The binder covers one face of a DsrE/DsrF/DrsH-like family protein from Neokomagataea, which may be shown here as a single domain. Helices supply most of this face, and a short loop supplies the rest. It carries a row of acidic side chains, with greasy patches and a few polar residues around them. No laboratory measurements went into this page: the structures and the binding effects alike were computed.

Target sequence: MSKPLFISLADNSWQRAHYAFVLAASSLSIGRPVTLFAGGLSVFSLTHQWSNLINITPDHVLIDRNVASLQELRDACLEMGGVFLACEAGMALAKIMPEDLIDGVEASGMVRFLAEIGDNSMIVV

The binder is a nanobody, numbered here straight along its chain rather than by an antibody scheme.

Starting binder sequence: QVKLEESGGGSVQAGGSLRLSCAASGHIPRSSAMGWFRQVPGKEREGVARISRSGRYTWYADSVRDRFTISQDNAKNTVYLQMNSLKLEDTAIYYCTLRDFFYRGGVLVEIVWGQGTQVTVSS

Predicted starting complex, target first:
């Protein structure tokens, strides 16, 4: 069994969120299980509409330049069995309801996330 | 490897409709997406519409939103582009594409291209 990758995302930057999903999708594609935890206002990266992130690259730019879009990366992660956790405290801060999250995201807390990590390392993006 | 076979192009008067089809053969990962780019001679190709194989999302360029509808029939590995209310500026070569995000590690999208089909809109 491949060593799992745990990613913590804390920033409301679209650029950081996009790269975190690149890491997640790439890890899944080479067979490493992934759990990504979006804390604070980074929970917006797991919503249907991410317009509240900052420094957004428009989807048409990504598509035209053959770069994977945020939607494409999130979909691919979920199809490959990636686990996305939205921080409950972050959701409260952002006033996000569960129905605002894309399908397949689970609400969770940091304590549960750390318990799942166990002895494994975490990458903070 | 994956091959894409397009059909449905042609000439139509402004305000008219066309339906493009693209049949894929070979293995199509559920993590991939299919869709359409178009190219006006002398300009760069631009994305038109796409649909994820998973069915979780569609995307449309702003210039075609509300006029074009992408759909798929997974049993036939086929995607369709219904183009309504066509305008002169929609005249282009339309290319079916498969975007495979993880062919070589997922950073850049690997794209399979169809041969292209001409759509000509006249007044």
């Amino acid at each position: 069994m491949s060593k799992p990758l745990f990613i913590s995302l804390a920033d409301n930057s679209w650029q950081r969120a996009h790269y975190a999903f690149v890491l997640a999708a790439s890890s899944l594609s080479i067979g490493r299980p992934v759990t990504l935890f979006a804390g604070g206002l980074s929970v917006f990266s797991l919503t249907h509409q991410w317009s509240n992130l900052i420094n957004i690259t428009p989807d048409h730019v990504l598509i035209d330049r053959n770069v994977a879009s945020l939607q494409e990366l999130r979909d691919a992660c979920l199809e490959m069995g990636g686990v996305f956790l939205a921080c409950e405290a972050g959701m409260a801060l952002a006033k996000i309801m569960p129905e605002d999250l894309i399908d397949g995201v689970e609400a969770s807390g940091m304590v549960r996330f750390l318990a799942e990590i166990g002895d494994n390392s975490m990458i903070v993006v | 490897q994956v091959k894409l076979e397009e059909s449905g192009g042609g000439s139509v008067q402004a305000g008219g409709s066309l339906r493009l089809s693209c049949a894929a053969s070979g293995h199509i990962p559920r993590s991939s997406a299919m869709g359409w780019f178009r190219q006006v001679p002398g300009k760069e190709r631009e994305g038109v519409a796409r649909i994820s194989r998973s069915g979780r999302y569609t995307w449309y360029a702003d210039s075609v939103r509300d006029r074009f509808t992408i759909s798929q029939d997974n049993a036939k590995n086929t995607v369709y582009l219904q183009m309504n209310s066509l305008k002169l500026e929609d005249t282009a070569i339309y290319y079916c594409t498969l975007r495979d995000f993880f062919y070589r590690g997922g950073v850049l999208v690997e794209i399979v291209w169809g041969q292209g089909t001409q759509v000509t809109v006249s007044s």

On the target, E72, D75 and E79 formed the acidic row. I63, A76 and M80 offered greasy surface nearby, V22 lay on another helix, and the loop ran from N66 to S69. In the starting model, the binder's CDR1 and CDR2 faced mostly the acidic row. There, R56 paired with D75 and E79, and R50 with E72. CDR3 sent R99 to E72 and laid V109 along the loop.

## Trial 1: A33T + Y103P

A33->T in CDR1 and Y103->P in CDR3 both replaced residues with no steady contact to the target. Effect of the pair: predicted to be unfavorable for binding, so the starting design remained the best design so far. In the model, T33 only grazed E72 and P103 touched nothing. The pose shifted, and the binder's R30 lost its salt bridge with E79. That lost charge pair may explain the result, but the two changes were not separated.

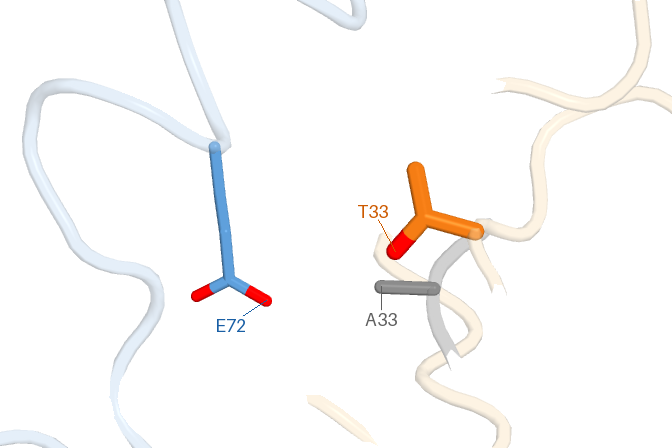
Close-up of A33->T beside the target's E72, with the old side chain in gray, the new one in orange and the target in blue. Here and below, any dashes link polar atoms that lie close in one sampled model; a bond that most other predictions lack is treated as absent in the text.

## Trial 2: S52T + Y57S + V107A

In CDR2, S52 grazed the target's D75, while Y57 lay against Q71, E72 and D75. In CDR3, V107 packed against V22. Upon S52->T + Y57->S + V107->A, the complex was predicted to form less readily, and none of the three was kept. T52 gained a hydrogen bond to D75, and A107 a backbone-to-backbone one with A68, but S57 made only slight contact. R56 also lost its salt bridge with E79, a plausible cost on such an acidic surface.

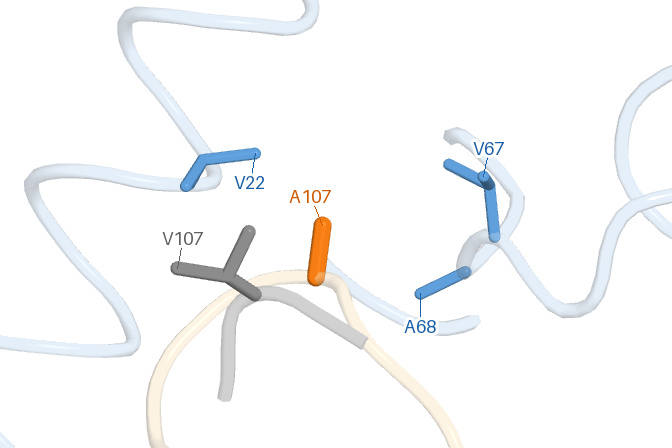
Close-up of V107->A near the target's V22, V67 and A68.

## Trial 3: S54T + Y57T

S54 hydrogen-bonded to the target's D75 and rested on E79, and Y57 covered Q71, E72 and D75. Comparing S54->T + Y57->T with the best design so far, the prediction gave a large advantage to the latter, which stayed in place. The mutant's placement on the target was too uncertain to read contacts from, so the model offers no reason.

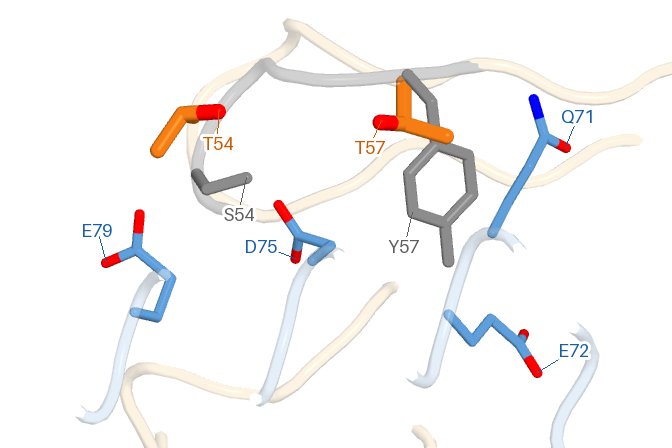
Y57->T and S54->T, with the mutant laid onto the earlier design's pose, near the target's Q71, E72, D75 and E79.

## Trial 4: S31V + Y103P + V107A

S31 packed against the target's A76, Y103 had no steady contact, and V107 sat on V22. What was modeled here was S31->V + Y103->P + V107->A, and it appeared to enhance binding to the target. All three changes were carried forward in a new best design so far. V31 reached both A76 and E79, and A107 kept V22 while adding a backbone-to-backbone hydrogen bond with A68. P103 still touched nothing. Greasy V31 probably suited A76 better than serine did, though the trio was tested only together.

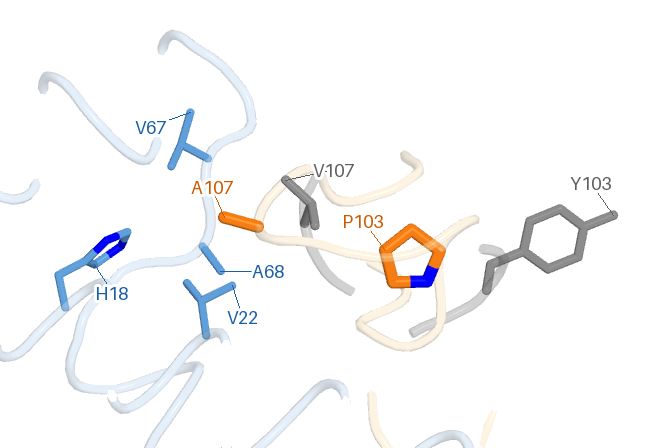
Close-up of V107->A and Y103->P near the target's H18, V22, V67 and A68.

## Trial 5: A33T + S52T + I111T

A33 had no steady contact, S52 grazed the target's D75, and I111 packed against N66. Within the binder, A33->T + S52->T + I111->T was predicted to increase affinity for the target, and all three were carried forward. T33 now hydrogen-bonded to E72 and T111 to N66, while T52 packed against D75. R50 gave up its salt bridge with E72, but R99 kept its own. The likely gain is that polar threonines answered polar neighbors, although no single change can be credited.

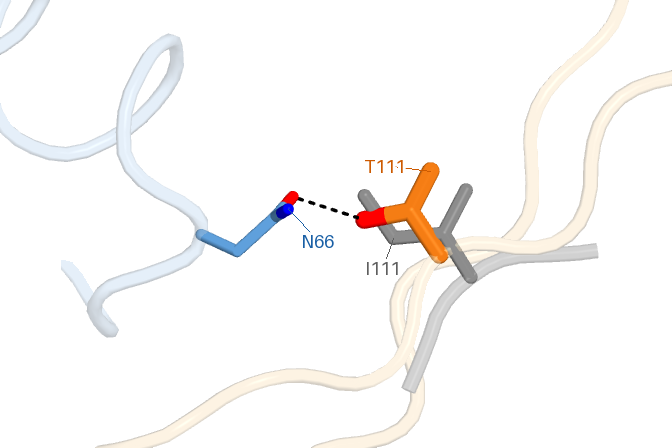
Close-up of I111->T beside the target's N66.

## Trial 6: S54A + F101H + T111I

S54 hydrogen-bonded to the target's D75, F101 packed on E72, and T111 hydrogen-bonded to N66. Effect of S54->A + F101->H + T111->I: predicted to be unfavorable for binding, and the best design so far was unchanged. H101 still lay on E72 and I111 on N66, but A54 merely grazed D75 and E79. Two hydrogen bonds to the target had gone, which nonpolar alanine and isoleucine side chains could not replace. That is a reasonable explanation, with F101->H as a possible contributor.

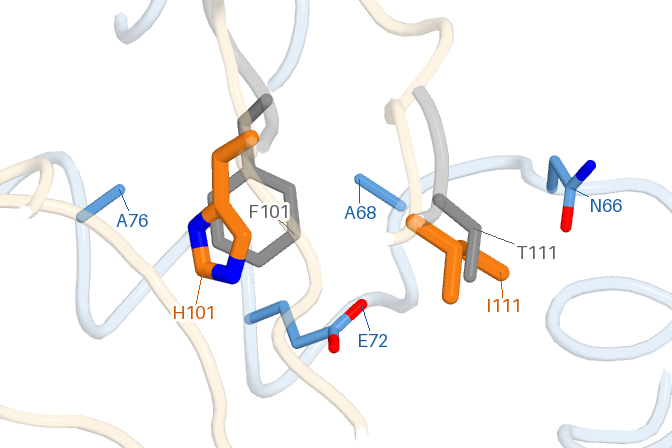
Close-up of F101->H and T111->I near the target's N66, A68, E72 and A76.

## Trial 7: R99Y + F102R + V109A

R99 formed a salt bridge with the target's E72 and a side-chain hydrogen bond to the backbone of V67. F102 packed on A25, S29, A76 and M80, and V109 lay along N66, V67 and A68. Upon R99->Y + F102->R + V109->A, the complex was predicted to form less readily, and no change was kept. Y99 turned to N66 and A68, R102 grazed S29, and A109 lost the loop. R50 took up a salt bridge with E72, but this apparently did not make up for losing the charge of R99.

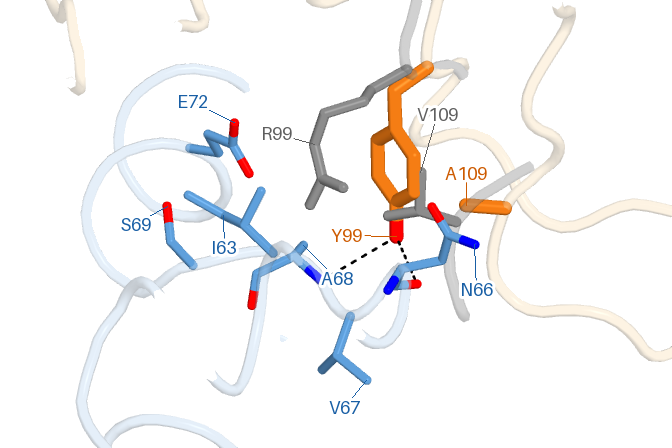
Close-up of R99->Y and V109->A near the target's I63, N66, V67, A68, S69 and E72.

## Trial 8: V31Y + S54K + A107Y

V31 packed on the target's A76 and M80, S54 hydrogen-bonded to D75, and A107 sat on V22 with its backbone bonded to A68. Comparing V31->Y + S54->K + A107->Y with the best design so far, the prediction showed a large advantage to the latter, which was retained. Y31 moved to S29 and M80, K54 lay on E79 without a salt bridge, and Y107 added H18. Meanwhile T33 lost its hydrogen bond to E72. Three larger side chains may have crowded a close fit.

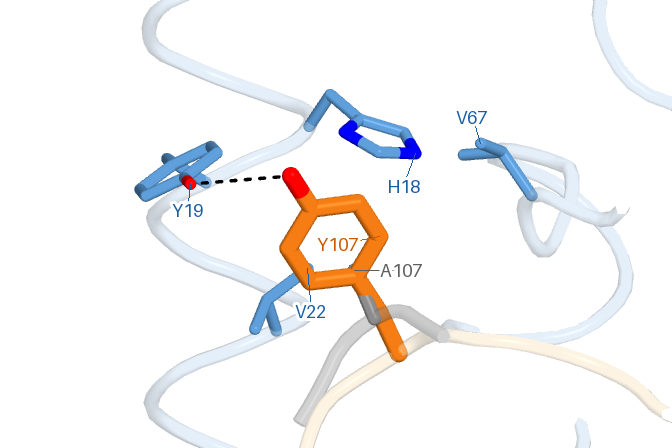
Close-up of A107->Y near the target's H18, Y19, V22 and V67.

## Trial 9: T33L + R50S + T52N

T33 hydrogen-bonded to the target's E72, R50 packed on I63, and T52 packed on D75. What was modeled was T33->L + R50->S + T52->N, and it appeared to impair binding to the target severely. The best design so far stood. L33 still touched E72, S50 reached nothing, and N52 hydrogen-bonded to D75 and E79. Leucine cannot hydrogen-bond through its side chain, so it was probably a poor partner for charged E72. The loss of R50 may have added to the damage.

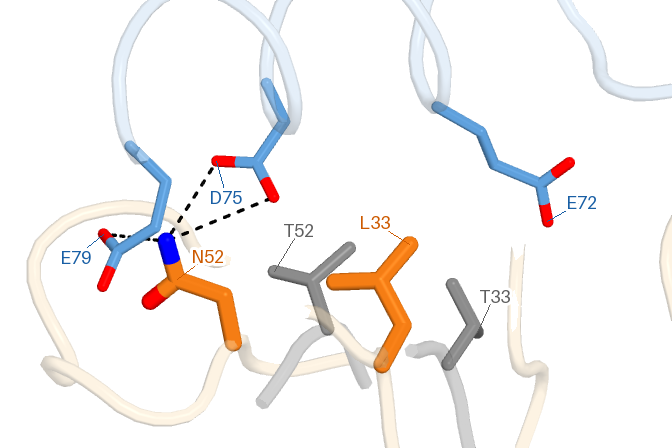
Close-up of T52->N and T33->L near the target's E72, D75 and E79.

## Trial 10: T52N + R56H + F102V

T52 packed on the target's D75. R56 paired with D75 and E79 and also covered L78, while F102 packed on A25, S29, A76 and M80. Within the binder, T52->N + R56->H + F102->V was predicted to decrease affinity for the target, and nothing was carried forward. The pose shifted. N52 only grazed D75, H56 was left near D103, and V102 touched nothing. Losing both salt bridges of R56 is the likeliest cost.

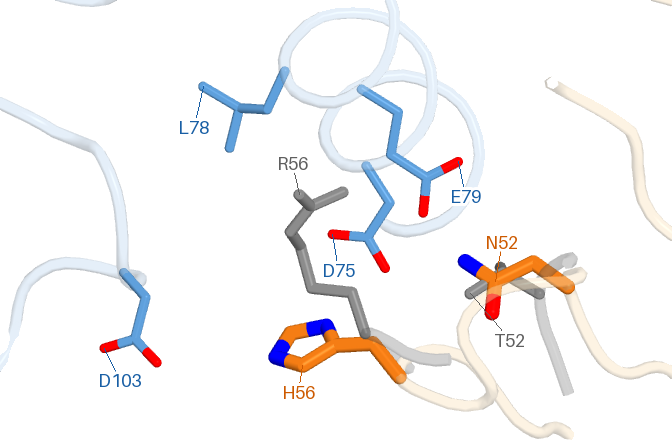
Close-up of R56->H and T52->N near the target's D75, L78, E79 and D103.

## Trial 11: R53S + F102D

R53 had no steady contact, while F102 packed on the target's A25, S29, A76 and M80. Effect of R53->S + F102->D: predicted to be favorable for binding, and both changes were carried forward into a new best design so far. Neither S53 nor D102 touched the target steadily, and R30 lost a hydrogen bond to the backbone of E79. The contacts do not explain this gain.

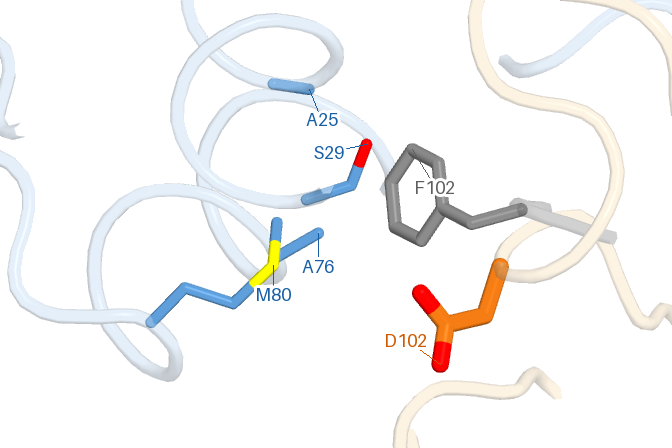
Close-up of F102->D near the target's A25, S29, A76 and M80.

## Trial 12: T52E + R56K + G106L

T52 now hydrogen-bonded to the target's D75, R56 held D75 and E79, and G106 grazed V22 and S26. Upon T52->E + R56->K + G106->L, the complex was predicted to form far less readily, so all three were dropped. E52 sat close to D75, K56 paired with D103 instead of its old partners, and L106 made no steady contact. Repulsion between E52 and D75, both negatively charged, probably contributed.

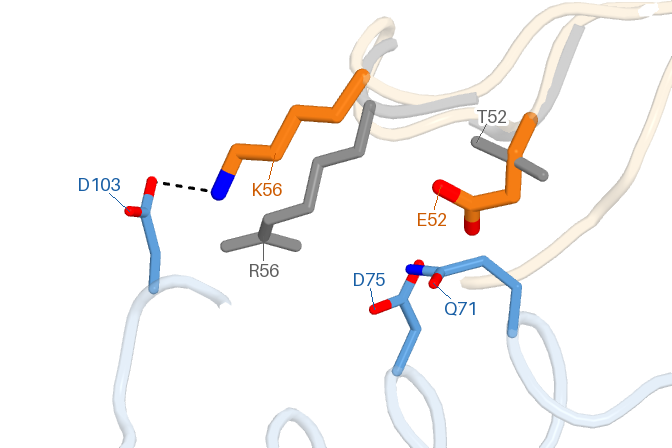
R56->K and T52->E, with the old binder laid onto the new pose, near the target's Q71, D75 and D103.

## Trial 13: T52K + T111E

T52 hydrogen-bonded to the target's D75, and T111 to N66. Comparing T52->K + T111->E with the best design so far, the prediction gave a large advantage to the latter, which was kept. K52 did form a salt bridge with D75, but T33 and S54 lost their hydrogen bonds to E72 and D75, and E111 only grazed N66. The longer lysine may have gained its charge pair at its neighbors' expense.

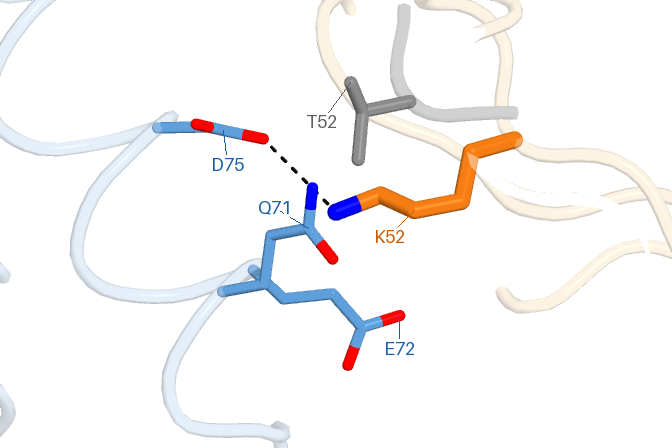
Close-up of T52->K near the target's Q71, E72 and D75.

## Trial 14: S54R + R56K + G106W

S54 hydrogen-bonded to the target's D75, R56 formed salt bridges with D75 and E79, and G106 grazed V22 and S26. What was modeled was S54->R + R56->K + G106->W, and it appeared to impair binding to the target strongly. The best design so far did not change. W106 spread over A25, S26, S29 and M80, while R54 held E79 only through its backbone and K56 touched nothing. The new aromatic contact probably could not repay the lost salt bridges.

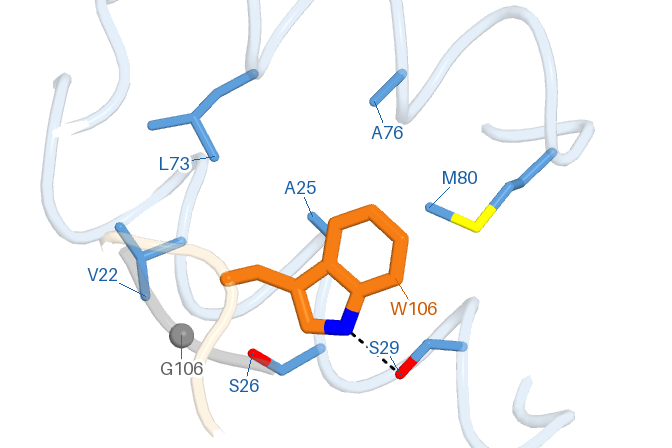
Close-up of G106->W near the target's V22, A25, S26, S29, L73, A76 and M80.

## Trial 15: Y57L + R99H

Y57 packed on the target's Q71, and R99 held E72 by a salt bridge while also reaching I63 and the backbone of V67. Within the binder, Y57->L + R99->H was predicted to decrease affinity for the target greatly, and neither change was kept. The pose shifted. L57 touched more residues, including R74 and I102, and H99 kept a hydrogen bond to E72 but lost V67. Histidine is shorter than arginine and usually uncharged, so it was probably a weaker partner for E72.

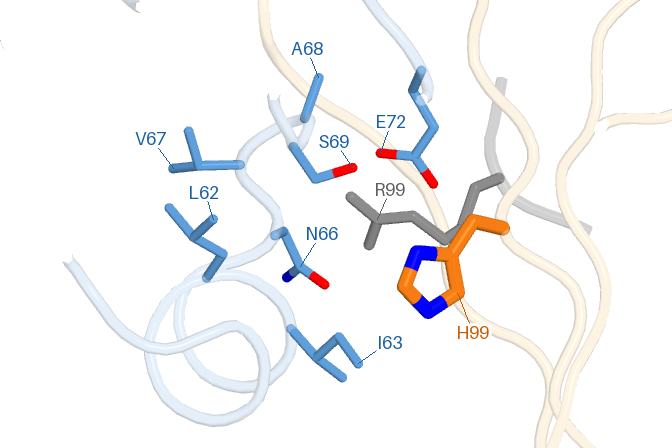
Close-up of R99->H near the target's L62, I63, N66, V67, A68, S69 and E72.

## Trial 16: R30G + Y57A + V109H

R30 packed on the target's M80 and Y57 on Q71, while V109 lay along N66, V67 and A68 with a backbone-to-backbone hydrogen bond to N66. Effect of R30->G + Y57->A + V109->H: predicted to be about neutral for binding, and the best design so far was left as it was. The pose shifted. G30 and H109 made no steady contact, but A57 stayed on Q71, V31 reached M80, and W59 packed on D59. These replacement contacts may have roughly offset the losses.

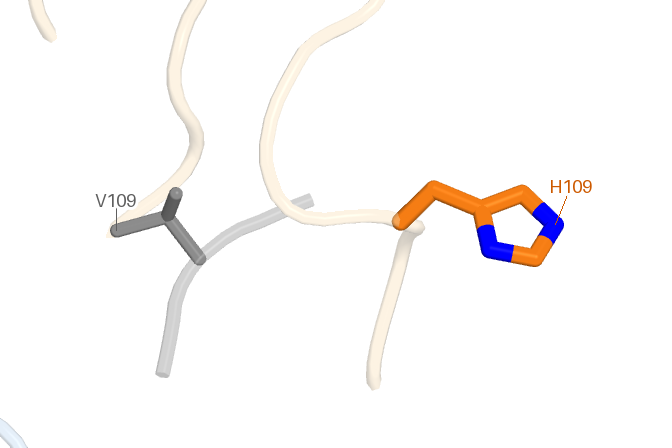
V109->H, with the old binder laid onto the new pose and no target residue close enough to be drawn.

## Trial 17: R30F + T33N + Y57Q

R30 packed on the target's M80, T33 hydrogen-bonded to E72, and Y57 packed on Q71. Upon R30->F + T33->N + Y57->Q, the complex was predicted to form far less readily, and nothing was carried forward. The model could not settle how this mutant would sit on the target, so there are no reliable new contacts to explain the drop.

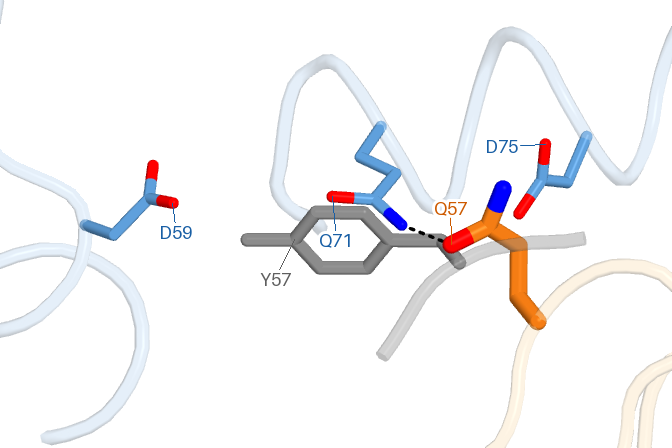
Close-up of Y57->Q near the target's D59, Q71 and D75.

## Trial 18: R99S + G105H

R99 formed its salt bridge with the target's E72, and G105 had no steady contact. Comparing R99->S + G105->H with the best design so far, the prediction again put the latter far ahead, and it remained unchanged. S99 and H105 both missed the target. R50 paired with E72 and W59 packed on H60 and I63, yet this was apparently not enough. Serine is too short and has no charge to replace what R99 did.

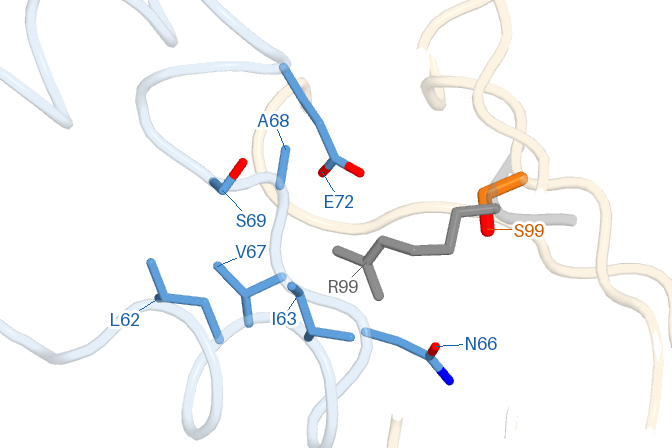
Close-up of R99->S near the target's L62, I63, N66, V67, A68, S69 and E72.

## The overall best design

The overall best was the mutant from Trial 11. It combined S31->V, A33->T, S52->T, R53->S, F102->D, Y103->P, V107->A and I111->T, and was predicted to bind far better than the starting design.

Final binder sequence: QVKLEESGGGSVQAGGSLRLSCAASGHIPRVSTMGWFRQVPGKEREGVARITSSGRYTWYADSVRDRFTISQDNAKNTVYLQMNSLKLEDTAIYYCTLRDFDPRGGALVETVWGQGTQVTVSS

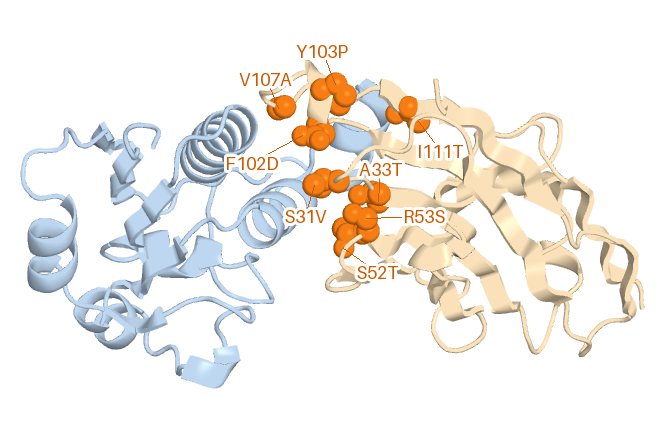
The whole final complex, with the target in pale blue, the binder in pale orange and the side chains that differ from the start as orange spheres.

## What this target wants from a binder

The predictions favor positive charge against the acidic row. R99 faced E72, and R56 faced D75 and E79. Every replacement tried at either position fell behind, even lysine at 56, though always alongside other changes. R50 is probably worth keeping too, on the evidence of one combined mutant.

Between these arginines, the predictions favor short polar side chains: T33 toward E72, and T52 and S54 toward D75. Threonine at 33 and 52 appeared in both losing and winning combinations, so its value seems to depend on its surroundings. Larger or acidic replacements at 52 did poorly, as did every change tried at S54. At the loop, T111 suited N66, while isoleucine and glutamate there came with losses.

Greasy contacts call for modest size. V31 fitted A76, and small A107 allowed a backbone bond to A68, whereas tyrosine at both positions came with a large loss. Bulk at G106 also went badly. V109 covered the loop well, but the near-neutral mutant without it suggests that it is not indispensable. Y57 is similarly unsettled: alanine was tolerated in that same mutant, while other replacements came with losses.

The main things to avoid are acidic side chains facing D75, the loss of R99 or R56, and bulk where the fit is close. More contact did not always mean better predicted binding: F102->D gave up a broad contact in a mutant that improved, for reasons the model does not show.